# Tuning a minibinder against NrdR

The target is the transcriptional repressor NrdR from Heyndrickxia coagulans.

Target sequence: MEETPLIVVKKDGNREEFNREKILRGLIKACEKRPVSLDQLEKISMEIEKEIRRQGYTEVSSTLIGEMVMDRLSKVDEVAYVRFASVYRQFKDLNVFLDELKELLNKNA

Starting binder: NLSEEEIEALKKKFKKEIREAKSAGNTRKALKILIKYLEYLKKNISDKAELAKVAFEFLNIFLEIKTEQ

Here is the predicted structure of the unmutated complex.
Amino acid sequence: MEETPLIVVKKDGNREEFNREKILRGLIKACEKRPVSLDQLEKISMEIEKEIRRQGYTEVSSTLIGEMVMDRLSKVDEVAYVRFASVYRQFKDLNVFLDELKELLNKNA
Amino acid sequence: NLSEEEIEALKKKFKKEIREAKSAGNTRKALKILIKYLEYLKKNISDKAELAKVAFEFLNIFLEIKTEQ
Repeated sequence: MEETPLIVVKKDGNREEFNREKILRGLIKACEKRPVSLDQLEKISMEIEKEIRRQGYTEVSSTLIGEMVMDRLSKVDEVAYVRFASVYRQFKDLNVFLDELKELLNKNA
Repeated sequence: NLSEEEIEALKKKFKKEIREAKSAGNTRKALKILIKYLEYLKKNISDKAELAKVAFEFLNIFLEIKTEQ
């Protein structure tokens, strides 16, 4: 029996099939103008997929995926992290965004 | 609230500070400067929509300035 496809539940409630290439495209966009290789981004996308599938999820929130991306980017390029976080949070709550930036500084101290 | 002239003056000062930090390779200082200015904007712009718009403008300046020249 084939396992159920992995489903991503977006913030608006819409559902779509998990697609590692979408993660990779988001990483490439976030790293625009940054000295981060495509190989590093491919590795990040593969590690995220591997971790999600290892957990055995049939559904995963786009929020969880975004947090996994931000965690990896914070260790690779802080400016790319800020770019991704600004899009991911939709910049609706400046307090949340500021808290994340302060956490970024503490993580990479 | 901040006038458009005051906001432009802040952008000019912010841009100079970010450029200096990034040219020195000091990304952590650049992030501290970004936080400082965003907190100032939050304190001084009461309209949430205007705050979001202006804060995003400062973020774009931060992202567009190259780390080294």

Every structure and binding effect described here is predicted by computer, and none has been measured in a laboratory.

## L51->M

L51->M ranks level with the starting design. The leucine, in the binder's third helix, rests against target L94. Methionine is also hydrophobic, but the mutant has no reliably placed pose from which to read its contacts. The starting design remains the incumbent.

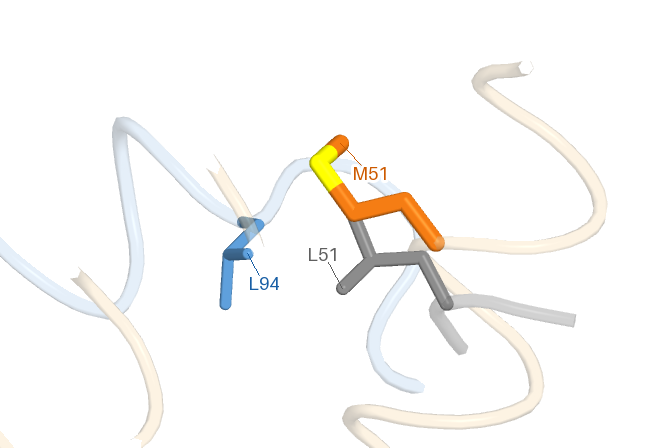
Close-up of L51->M near target L94, with the old side chain in gray, the new one in orange and target residues in blue. Dashes in these pictures mark polar contacts in a single prediction; the description keeps to bonds found in a majority of the models.

## A52->L + F56->H

A52->L + F56->H is computed to be favorable and becomes the incumbent. Both original helix 3 residues only graze target F91. Now leucine reaches target K92 and histidine settles against F91, although binder K42 loses its packing with target L94, and binder L59 with target S86. Better coverage of this loop may explain the gain, but neither change can be credited alone.

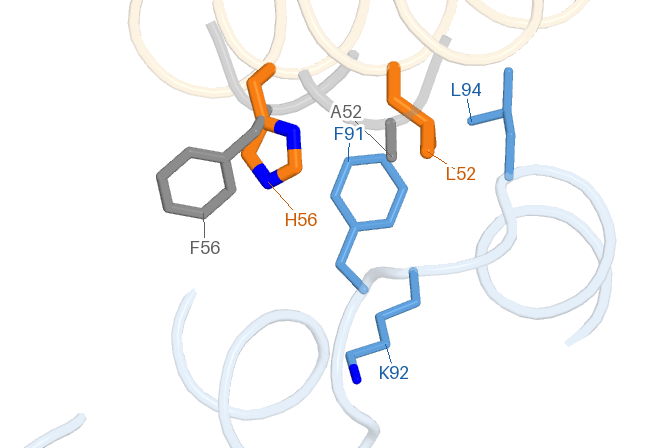
A52->L + F56->H with target F91, K92 and L94.

## L31->V + F62->M

The ranking holds steady with L31->V + F62->M, so neither change is kept. In helix 2, leucine 31 touches target L105, while valine meets L101 and L104 as well. In helix 3, position 62 trades target V82 for V79. Binder T27 also gains contact with V79, and the backbone of binder L63 hydrogen-bonds to target R83. These hydrophobic swaps seem to rearrange the fit without improving it.

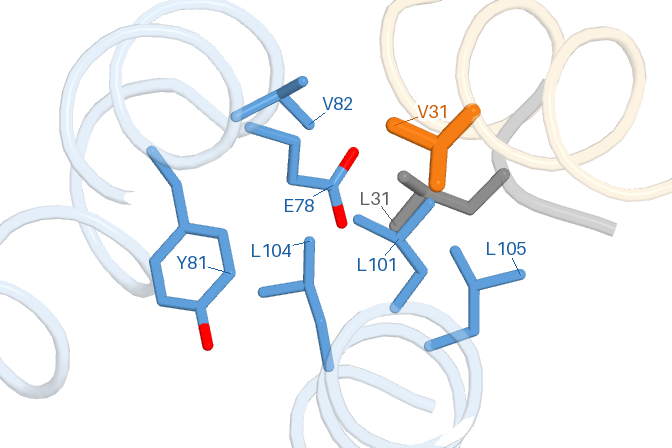
L31->V among target E78, Y81, V82, L101, L104 and L105.

## L38->Y

L38->Y ranks far lower and is discarded. This helix 2 leucine nestles among target L94, F97 and L98, and with tyrosine the binder cannot be placed with confidence. A larger ring with a polar hydroxyl probably fits poorly in such an oily patch.

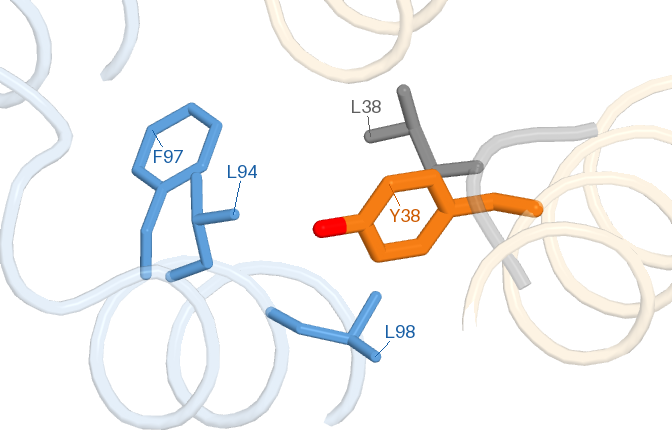
L38->Y beside target L94, F97 and L98.

## L31->W + E39->Q

L31->W + E39->Q is computed to be strongly unfavorable, and the incumbent stays. Binder L31 lies against target L105, while binder E39, also in helix 2, touches target L98 and forms a salt bridge with K102. The mutant's pose is uncertain. Tryptophan may crowd the interface and glutamine removes the charge, but this pair cannot separate those effects.

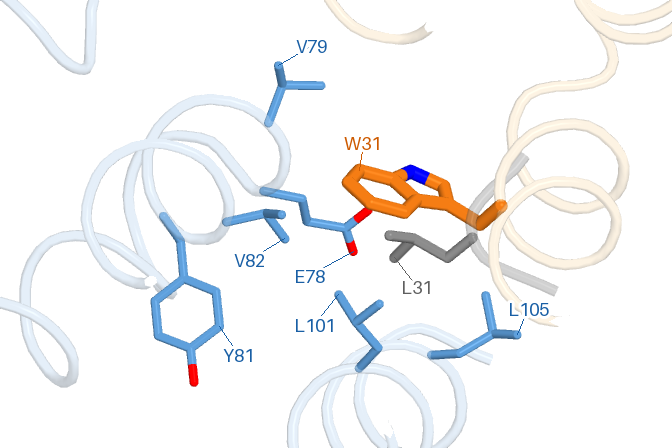
L31->W with target E78, V79, Y81, V82, L101 and L105.

## L31->I

L31->I ranks higher and takes over as the incumbent. Isoleucine keeps leucine's contact with target L105 and also reaches E78, while binder I35 slips away from L105. The two side chains are equal in size and similarly hydrophobic, so the benefit probably comes from shape: isoleucine branches closer to the backbone.

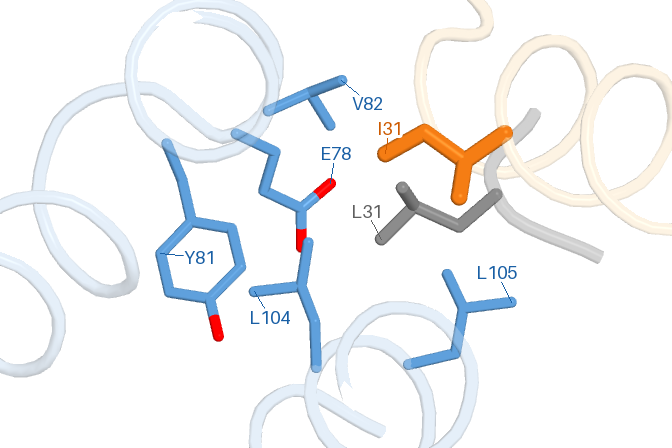
L31->I amid target E78, Y81, V82, L104 and L105.

## L63->S

L63->S is computed to be unfavorable and is dropped. Both leucine and serine touch target R83 from helix 3, so the contacts alone do not explain the decline. Serine may cover less of the arginine's hydrocarbon stem, and it generally supports a helix less well.

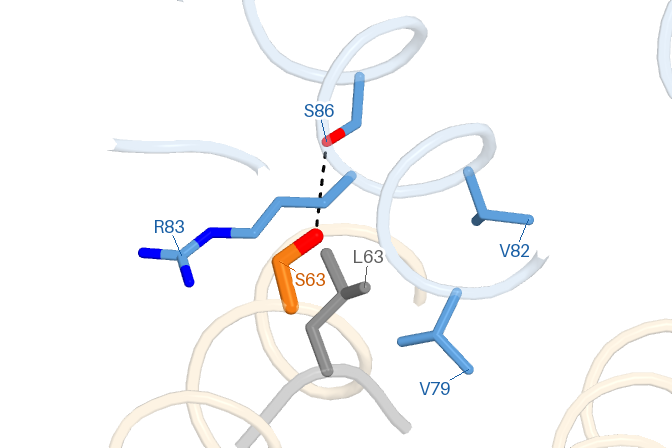
L63->S with target V79, V82, R83 and S86.

## L51->A

L51->A leaves the ranking essentially unchanged and is not adopted. Alanine only brushes target L94, which the leucine leaned on, but binder L52 picks up that contact. Binder A55 and H56 meanwhile lose touch with target F91. Together with the methionine result, this suggests that position 51 is forgiving.

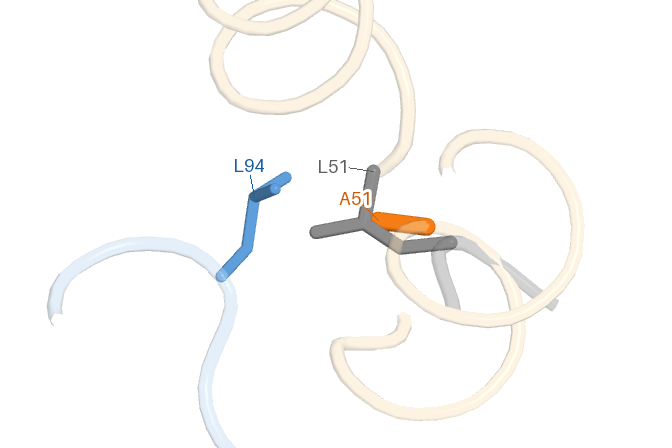
L51->A next to target L94.

## E39->A

With E39->A the computed effect is neutral, and the incumbent keeps its glutamate. Alanine gives up the salt bridge to target K102 and hardly reaches L98. The bridge apparently adds little to predicted binding, as is common for charge pairs exposed to water. This makes tryptophan the likelier cause of the L31->W + E39->Q decline, although glutamine was never tried alone.

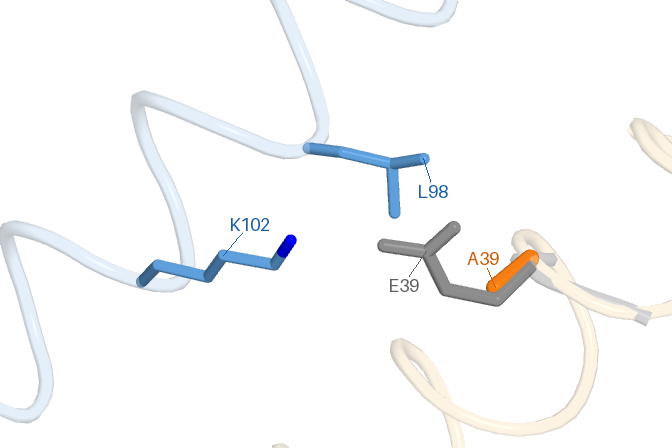
E39->A with target L98 and K102.

## I31->T

I31->T ranks lower, so isoleucine stays. Threonine still meets target L105 but no longer E78, and binder R28 loses its salt bridge to E78. Threonine branches like isoleucine but is smaller and polar, which suggests that this site also needs enough hydrophobic surface.

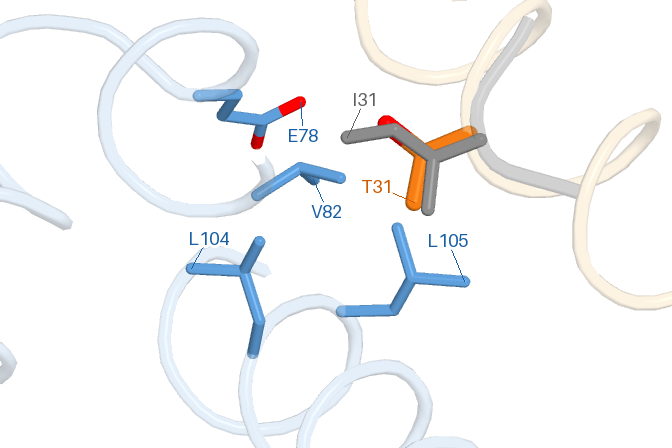
I31->T near target E78, V82, L104 and L105.

## H56->I

H56->I is computed to be highly unfavorable and is set aside. Histidine lies against target F91, whereas the isoleucine mutant has no dependable pose. Both phenylalanine and histidine have been accommodated here, so a flat ring may suit this spot better than a branched aliphatic group.

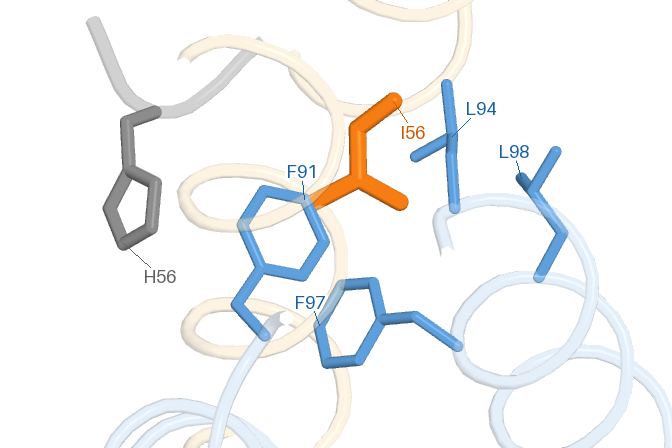
H56->I laid onto the earlier design's pose, with target F91, L94, F97 and L98.

## R28->F + L34->K

R28->F + L34->K ranks much lower, leaving the incumbent in place. In helix 2, R28 forms a salt bridge with target E78, rests on L105 and hydrogen-bonds to its backbone, while L34 touches target L101. The mutant's placement is unresolved. Phenylalanine cannot make arginine's polar bonds, and lysine brings a charge to a hydrophobic contact, so either change or both could be responsible.

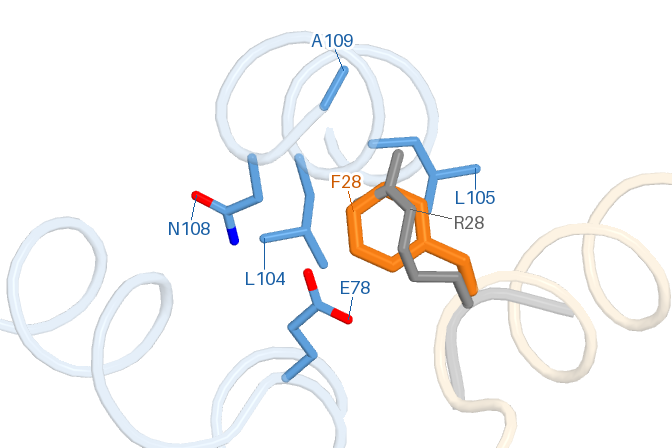
R28->F laid onto the earlier design's pose, with target E78, L104, L105, N108 and A109.

## K66->M

K66->M is computed to be strongly favorable and becomes the incumbent. The lysine, near the end of helix 3, has no lasting contact with the target. Methionine lies against target V79, and its backbone hydrogen-bonds to target R34, while binder I31 lets go of target E78. A flexible, uncharged side chain plausibly extends the hydrophobic interface, and removing a positive charge near R34 may also help.

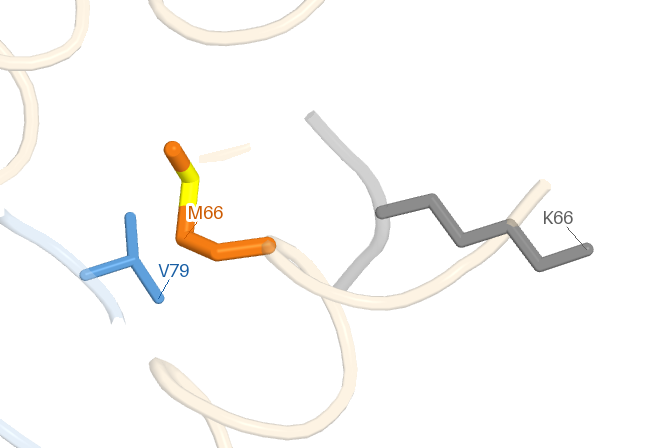
K66->M beside target V79.

## L59->F + F62->V

L59->F + F62->V ranks far below the incumbent and is not retained. In helix 3, phenylalanine 59 keeps leucine's contact with target F97 and adds V82 and S86. Valine 62, however, loses phenylalanine's hold on V82, and binder I31 loses V82 too. The new ring may fail to make up for the old one, or may itself crowd the site, since the two effects are not separated.

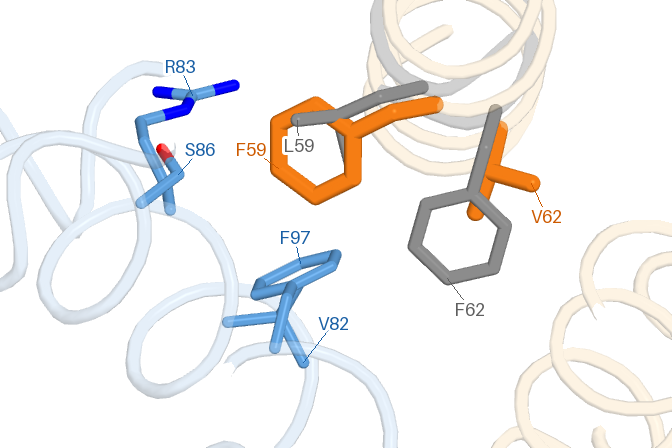
L59->F + F62->V with target V82, R83, S86 and F97.

## K42->R

K42->R ranks about even, and lysine is kept. From helix 2, both side chains hydrogen-bond to target N95. Arginine loses the contact with target L94 and comes close to the like charge of K102, at no evident cost. Preserving a long hydrogen-bond donor may be enough here.

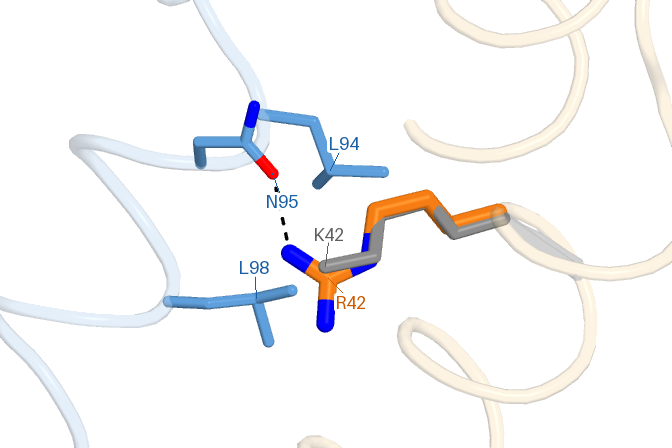
K42->R with target L94, N95 and L98.

## F62->P

F62->P is computed to be very unfavorable and is rejected. Phenylalanine covers target V82, while proline makes no consistent target contact. Binder L63 picks up V82, but binder I35 loses target L98. Proline removes hydrophobic bulk and, lacking a backbone NH, probably disturbs helix 3 as well.

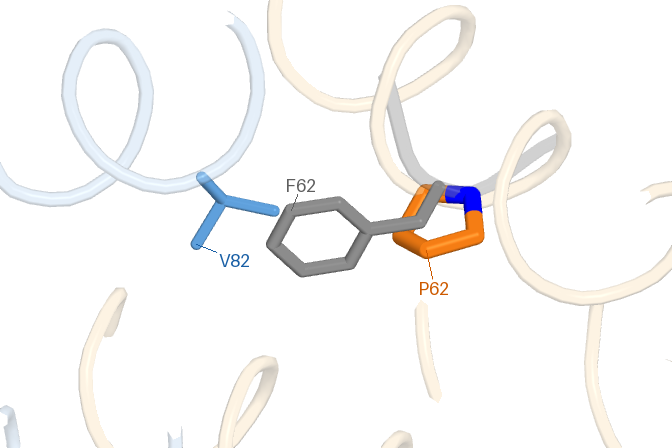
F62->P next to target V82.

## The final design

The best design carries L31->I + A52->L + F56->H + K66->M. It ranks far higher than the start, and its interface is predicted with confidence.

Final binder: NLSEEEIEALKKKFKKEIREAKSAGNTRKAIKILIKYLEYLKKNISDKAELLKVAHEFLNIFLEIMTEQ

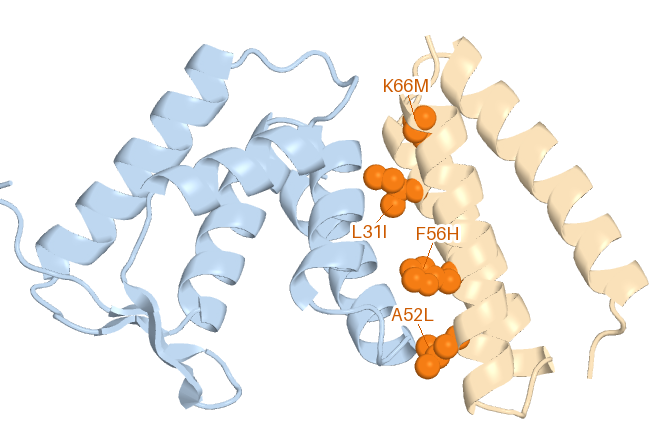
The final complex, with the target in pale blue, the binder in pale orange and side chains that differ from the start as orange spheres.

## What NrdR wants from a binder

The predictions favor a largely hydrophobic face built from helices 2 and 3. On helix 2, binder I31, L34, I35 and L38 cover target V82 and the stretch from L94 to L105. Position 31 does best with isoleucine's compact, nonpolar shape, and position 38 prefers leucine to tyrosine.

On helix 3, the predictions favor binder L52 and H56 together against target K92 and F91. Binder L59 meets target F97, and leucine at 63 suits target R83. Position 62 appears to want a sizable hydrophobic side chain near target V79 and V82, with methionine tolerated alongside valine at 31. The largest gain comes from methionine at 66, against target V79.

Among the polar contacts, binder R28 seems worth keeping for target E78 and the L105 backbone, though it was never changed alone. Binder positions 39, 42 and 51 tolerate some substitution. The predictions argue against tyrosine at 38, threonine and probably tryptophan at 31, isoleucine at 56, proline at 62 and serine at 63, as well as the pairs R28->F + L34->K and L59->F + F62->V.